User: How can a small protein grip a surface where aromatic and aliphatic side chains lie among charges and loop backbone? That is the problem at this site on a bacterial VOC domain-containing protein.

Target: MPSGPFAHVCMVVRDLDTAIENWTKILRVLDPASLEERIVKYDEFSSGADAGMRWATFVNNGGTEIQFIQPSPGTPMGDRLEKVGEHVHHFCFATDDVPDAMEKLAAEGIQVLGGGKTYNDPDMTWQKWSWVGPKSSHGCLIEVASPYESRNDGKWHHAPGKFAYRGPGEHPSFAELVPPVAAA

Starting 71-residue minibinder: MRIVVDDANIANVALELMLRAVKSIAGDDLSLEVRREKQPDGSYRYIYDADSSNPEARELLELLRREFSTD

Co-folded model of the target and the binder:
């Protein structure tokens, strides 16, 4: 039964360059190791539902990410940003079997969006995703997605087994869970 | 079918992506229009007018309407 650990938190910000600058300062103090061989990149989504958004990520030593999105003006995310200010948008958990995870979440009485249906991403056909809605999570939007690795090309790459759960009492070493992040 | 979502709904990105799935299911049998309406208080509402002859697409649209729509 595949299940995965926490994969990322995603923040909505007004100015991505400023966010990167400030979070570099924050992490230099609080987690300086994350800045040595970690990806700090941004790119612009060129297609799909997210076209025109700019994004960046800090990837820590365990492969968990702190992500930032600067949404395009006039989009739902951009309008929410204008209304409520900068905010946490969602958390993500990765699993090798997204349909099974969504079915189990629904069986627990958790709010799953779209009836818990999952779909392959049209651009990353290996990527399945779905969402836990905020009613059961006390206001959090939660992405449930196939395991992935962010790389310096600005794209997600399939990383099957990266966050595999091994059962109670069996815990993989940190390095075993997450291969080293490739240098830029 | 009409799905109305206000800009306070943090899950709007999930709706947008699931509408891409409806389009993938229905292909040419989907009509989908989206418009953005500014409200008196300065907020926005998003109105998705969608219809399809494809039964699977209609079922998913009804599910999304029930889950996301404020109307």
């Amino acid at each position: 039964m595949p299940s995965g650990p926490f994969a990322h938190v995603c923040m909505v910000v007004r100015d991505l360059d400023t966010a990167i600058e400030n979070w570099t300062k924050i992490l230099r103090v609080l987690d300086p190791a994350s800045l040595e061989e970690r990806i700090v990149k941004y790119d612009e989504f060129s297609s799909g539902a997210d076209a025109g958004m700019r994004w960046a990520t800090f990837v820590n030593n365990g492969g968990t990410e702190i992500q930032f999105i600067q949404p395009s003006p006039g989009t739902p995310m951009g309008d929410r940003l204008e209304k409520v200010g900068e905010h946490v948008h969602h958390f993500c958990f990765a699993t090798d079997d997204v349909p099974d995870a969504m079915e189990k979440l629904a069986a627990e009485g958790i709010q799953v969006l779209g009836g818990g249906k999952t779909y392959n991403d049209p651009d990353m056909t290996w990527q399945k995703w779905s969402w836990v809605g905020p009613k059961s999570s006390h206001g959090c939007l939660i992405e449930v997605a196939s395991p992935y690795e962010s790389r310096n090309d600005g794209k997600w790459h399939h990383a099957p087994g990266k966050f595999a759960y091994r059962g109670p009492g069996e815990h993989p070493s940190f390095a075993e869970l997450v291969p080293p992040v490739a240098a830029a | 079918m009409r799905i109305v979502v206000d800009d306070a709904n943090i899950a709007n990105v999930a709706l947008e992506l699931m509408l891409r799935a409806v389009k993938s299911i229905a292909g040419d049998d989907l009509s989908l229009e989206v418009r953005r309406e500014k409200q008196p208080d300065g907020s926005y509402r998003y109105i998705y007018d969608a219809d399809s002859s494809n039964p699977e697409a209609r079922e998913l649209l009804e599910l999304l309407r029930r889950e996301f729509s404020t109307d």

Reply: It must cover greasy patches without stranding polar groups, which give up water on burial. All structures and outcomes here are computed predictions, not measurements.

User: Take L to Q at position 17 in the binder's first helix, where leucine rests against target W131. Is that beneficial, detrimental or neutral?

Reply: Beneficial, with a large predicted gain, so this becomes the running best. Q17 lies against target W129 and W131 and hydrogen bonds to W131. Glutamine probably suits the spot because it can cover the rings while offering a polar partner.

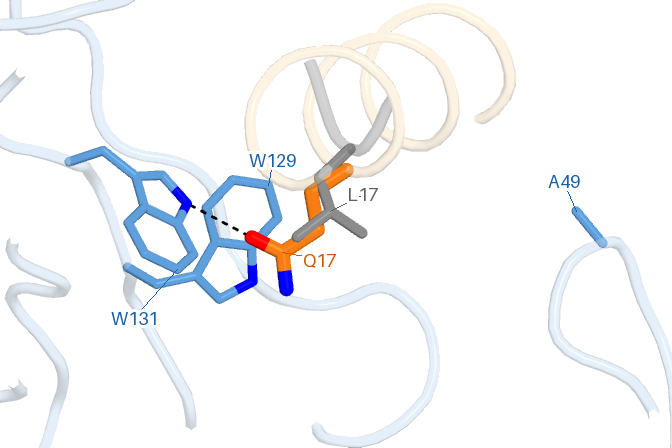
L to Q at binder position 17 with target A49, W129 and W131; the old side chain is gray, the new orange and the target blue. Here and below, any dashes link polar atoms that lie close in one sampled model; the discussion ignores those that don't recur across predictions.

User: Now pair A to F at position 14 with Q to M at position 17. Both original residues touch target W131, glutamine with a hydrogen bond. Does the modelled complex tighten or loosen?

Reply: It loosens greatly. F14 reaches target L113 and G114 as well as W131, while M17 keeps the tryptophan contacts without the hydrogen bond. Crowding or the missing bond could be responsible.

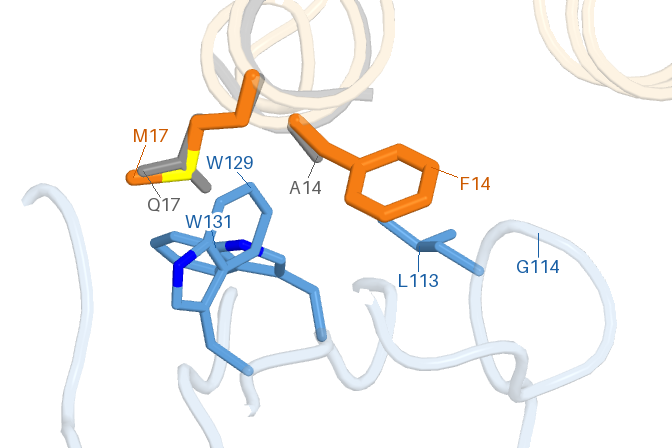
A to F at 14 and Q to M at 17, with target L113, G114, W129 and W131.

User: What about D to A at position 7, with V to I at position 22? Binder D7, in a loop, forms a salt bridge with target K83 but sits near target D79. V22 has no steady target contact. Is the variant tighter or looser than the running best?

Reply: Tighter, by prediction, and both changes carry forward. A7 still touches target D79, and I22 stays off the interface. Relieving repulsion between the aspartates may outweigh losing the salt bridge, though neither change is tested alone.

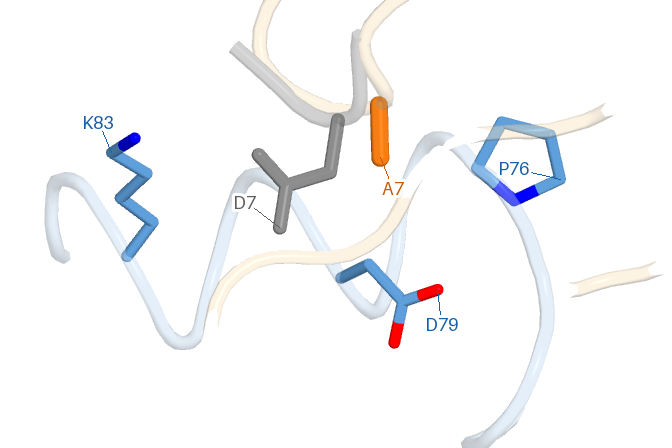
D to A at 7, with target P76, D79 and K83.

User: Binder I10, in the first helix, nestles among target R80, H89, P134 and L141. Is I to N at position 10 worth pursuing?

Reply: No, it is predicted to bind worse. N10 retains only target R80. A shorter, polar side chain seems unable to fill this largely nonpolar hollow.

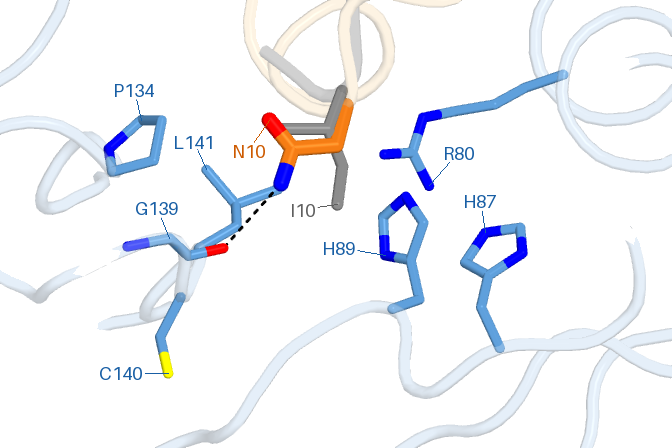
I to N at 10, with target R80, H89, P134 and L141.

User: Consider Q to L at position 17 with D to E at position 49. Glutamine hydrogen bonds to target W131, while binder D49, on the third strand, has no lasting target contact. Which label fits?

Reply: Detrimental, in the prediction. L17 touches target W129 and W131 without the hydrogen bond, and E49 stays clear. Position 17 is the likelier cause, but this pair cannot establish that.

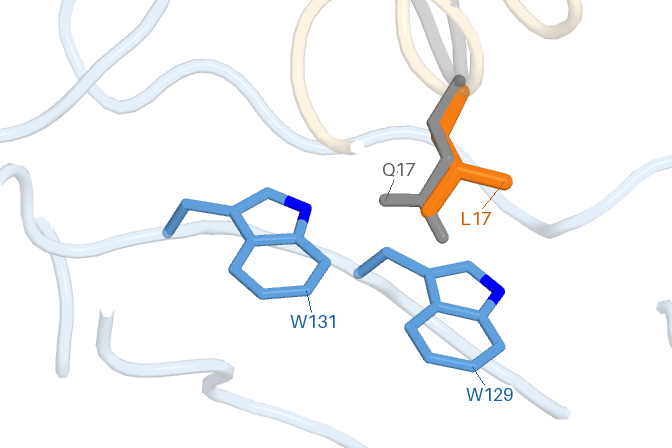
Q to L at 17, with target W129 and W131.

User: And Q to L at position 17 alone, replacing that same hydrogen-bonding glutamine? Does the complex tighten or loosen?

Reply: The modelled complex loosens, even though L17 touches target Y119 as well as both tryptophans. This isolates the change and suggests that greasy contact cannot replace glutamine's amide here.

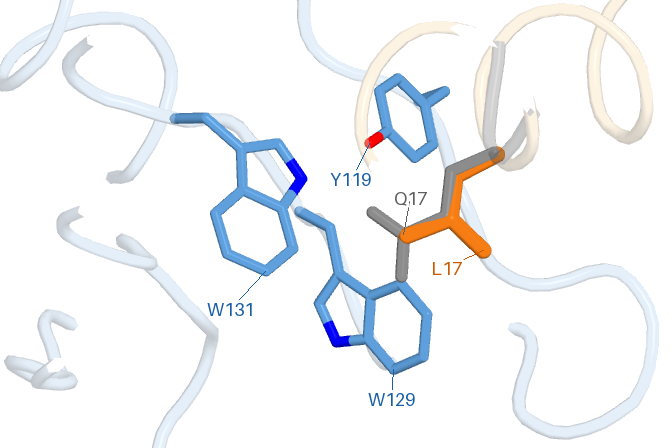
Q to L at 17, with target Y119, W129 and W131.

User: Try V to F at position 13 and A to P at position 21, both in the first helix. Valine contacts target H89 and W131, and alanine contacts target Y119. Tighter or looser?

Reply: Predicted tighter, making this the running best. F13 adds target M77 and L141, and P21 adds target P122 and W129. Binder Q17 switches its hydrogen bond to target S47, and binder E16 gains one to the backbone of target A49. Fuller nonpolar packing plausibly helps, despite proline's tendency to disturb helices, but the changes share the credit.

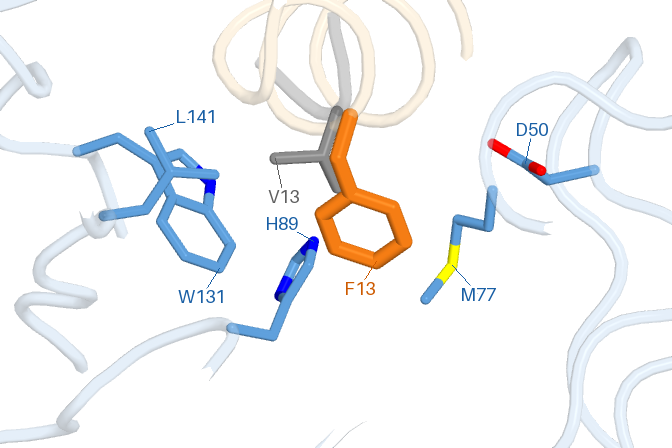
V to F at 13, with target M77, H89, W131 and L141.

User: Binder V34, on the second strand, only grazes target A49. Is V to F at position 34 worth pursuing?

Reply: No, expected binding is weaker. F34 finds no steady target contact, and binder E16 and Q17 lose their hydrogen bonds to target A49 and S47, respectively. The bulk may unsettle the fit against that loop indirectly.

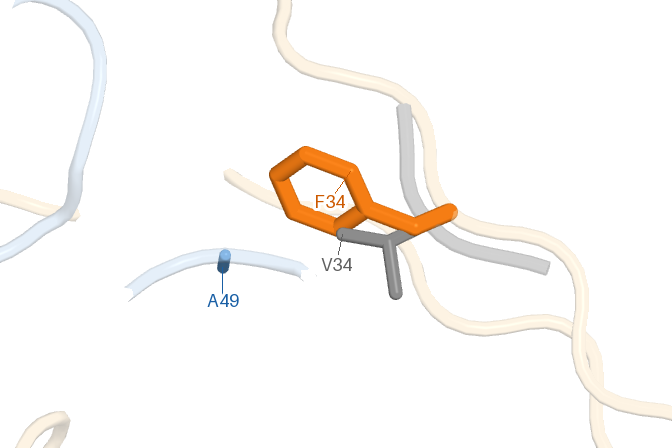
V to F at 34, with target A49.

User: Binder Y44, on the third strand, leans on target D79. How would you label Y to Q at position 44?

Reply: Neutral: predicted binding is about the same, and the running best keeps tyrosine. Q44 also touches target D79, so this contact apparently needs no aromatic ring.

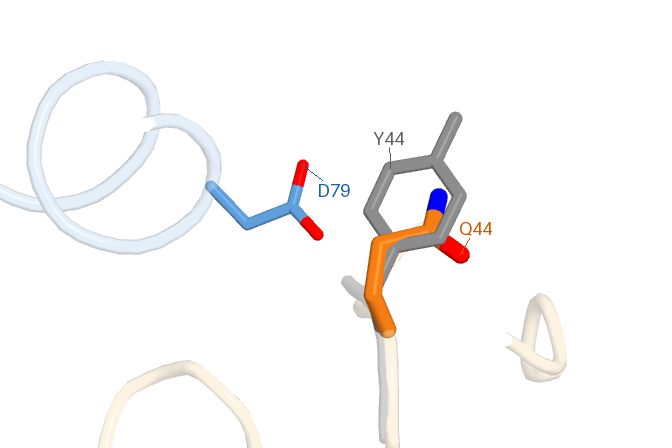
Y to Q at 44, with target D79.

User: Combine A to L at position 14 with P to W at position 21. Alanine touches target W131, and proline sits against target Y119, P122 and W129. What happens to the modelled complex?

Reply: It loosens. L14 gains no new partner, W21 keeps only target Y119, and hydrogen bonds to target S47 and A49 are lost. Either larger side chain might keep the helix from seating closely.

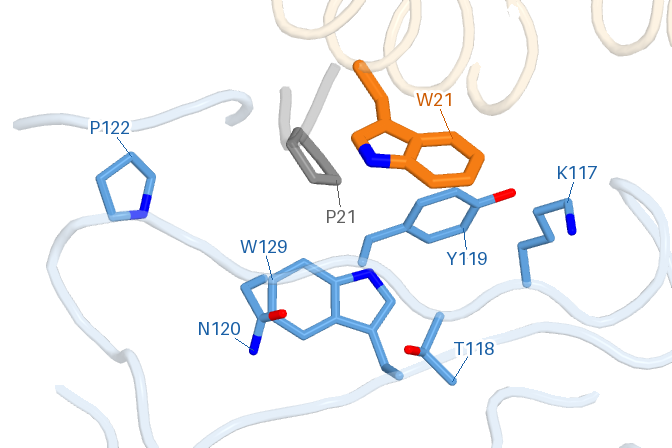
P to W at 21, with target Y119, P122 and W129.

User: In the second helix, binder E67 touches target L113 and hydrogen bonds to the backbone of G114 and G115. Does E to L at position 67 give a tighter or looser binder?

Reply: Looser, by prediction. L67 merely touches target G114. The glycine loop probably wants an acceptor for its backbone NH groups, which leucine's side chain cannot supply.

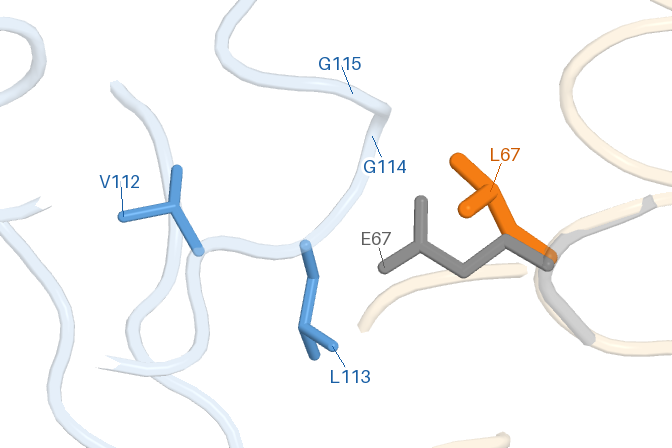
E to L at 67, with target L113, G114 and G115.

User: Is I to E at position 10 worth pursuing, given that isoleucine contacts target R80, H89, P134 and L141?

Reply: No, computed binding is worse. E10 touches target R80 and P134 without forming a salt bridge, and loses H89 and L141. Like asparagine, it suggests that nonpolar filling matters here, even beside an arginine.

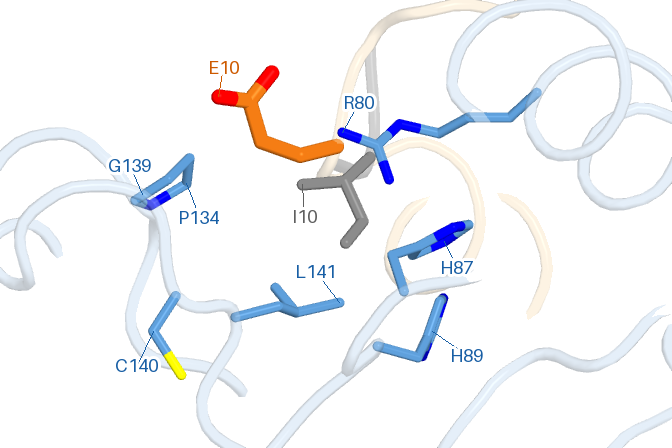
I to E at 10, with target R80, H89, P134 and L141.

User: Take E to Q at position 16 with E to R at position 67. Binder E16 hydrogen bonds to target S47 through its own backbone and to the backbone of target G48 and A49, though it lies near target D50. Binder E67 bonds to the glycine loop. Beneficial, detrimental or neutral?

Reply: Detrimental, with a large predicted loss. Q16 only brushes target A49, D50 and P76, while R67 touches target L113 and G115. Neither keeps its hydrogen bonds. Losing anchors on both loops probably outweighs any relief of repulsion, though each change's share is unknown.

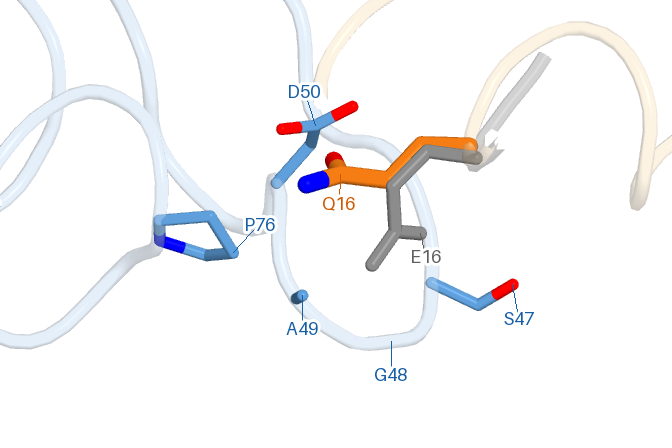
E to Q at 16, with target S47, G48, A49, D50 and P76.

User: Consider the loop changes A to L at position 7 and D to G at position 41. Alanine skims target P76, D79 and R80, while the aspartate has no stable target contact. Does the complex tighten or loosen?

Reply: It loosens in the model. L7 settles against target D79 and R80, G41 stays off the interface, and binder E67 loses its hydrogen bonds to the glycine loop. The local contacts don't explain that distant loss.

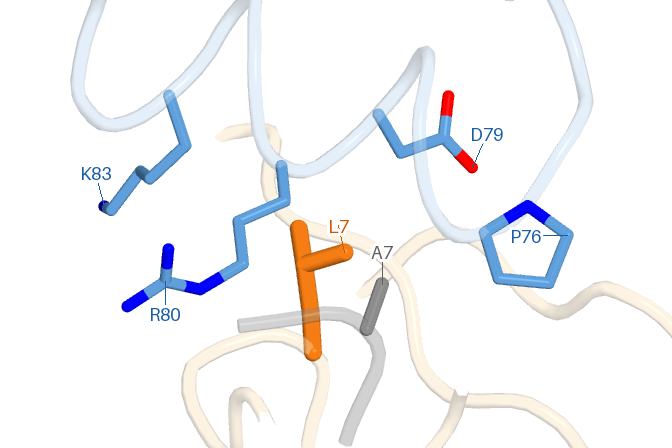
A to L at 7, with target P76, D79, R80 and K83.

User: What about A to N at position 11 with A to W at position 14? Binder A11 lightly touches target L113, P134 and L141, and binder A14 meets target W131. Tighter or looser?

Reply: Predicted looser. N11 contacts target P134, and W14 spreads across target L113, G114 and W131, while binder M18 loses L113 and G114 and binder Q17 loses its bond to target S47. Every variant enlarging position 14 fares worse, suggesting limited room, but each also carries another change.

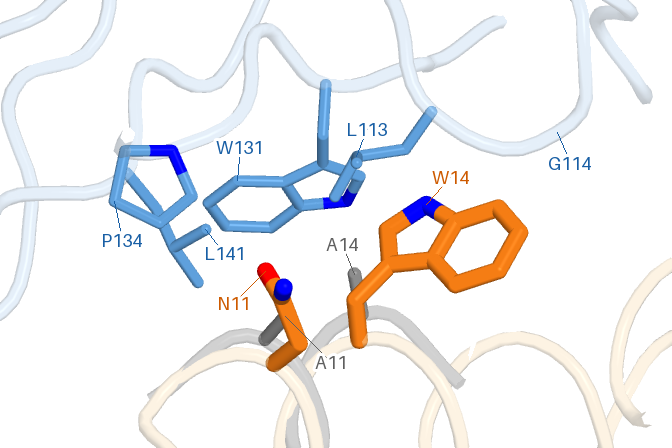
A to N at 11 and A to W at 14, with target L113, G114, W131, P134 and L141.

User: Which design comes out best overall?

Reply: The one combining D to A at position 7, V to F at 13, L to Q at 17, A to P at 21 and V to I at 22. Its modelled interface is confident, and it is predicted to bind far better than the start.

Final sequence: MRIVVDAANIANFALEQMLRPIKSIAGDDLSLEVRREKQPDGSYRYIYDADSSNPEARELLELLRREFSTD

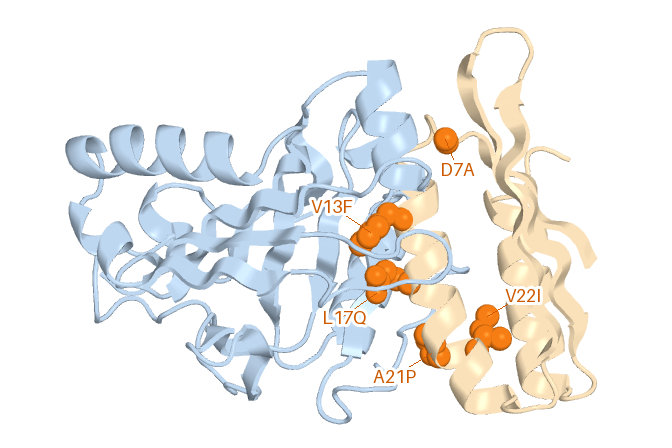
The final complex, with the target pale blue, the binder pale orange and side chains differing from the start as orange spheres.

User: What does this target want from a binder?

Reply: The predictions favor a closely seated first helix with a nonpolar face and well-placed polar anchors. Binder I10 fills the hollow by target H89, P134 and L141, and Q17 provides a hydrogen-bonding amide near target S47 and the tryptophans. Aromatic F13 against target M77 and W131 and compact P21 against target Y119 and W129 are favored as a pair. Glutamates at binder positions 16 and 67 grip the target's loop backbones, with clearer evidence for 67.

Binder M18, R20, R36 and Y46 also contact the target, but go untested, while position 44 tolerates glutamine. The predictions argue against polar side chains at binder position 10, leucine at 17 or 67, and phenylalanine at 34. More tentatively, they favor keeping positions 7, 14 and 21 small, with no negative charge at 7 beside target D79.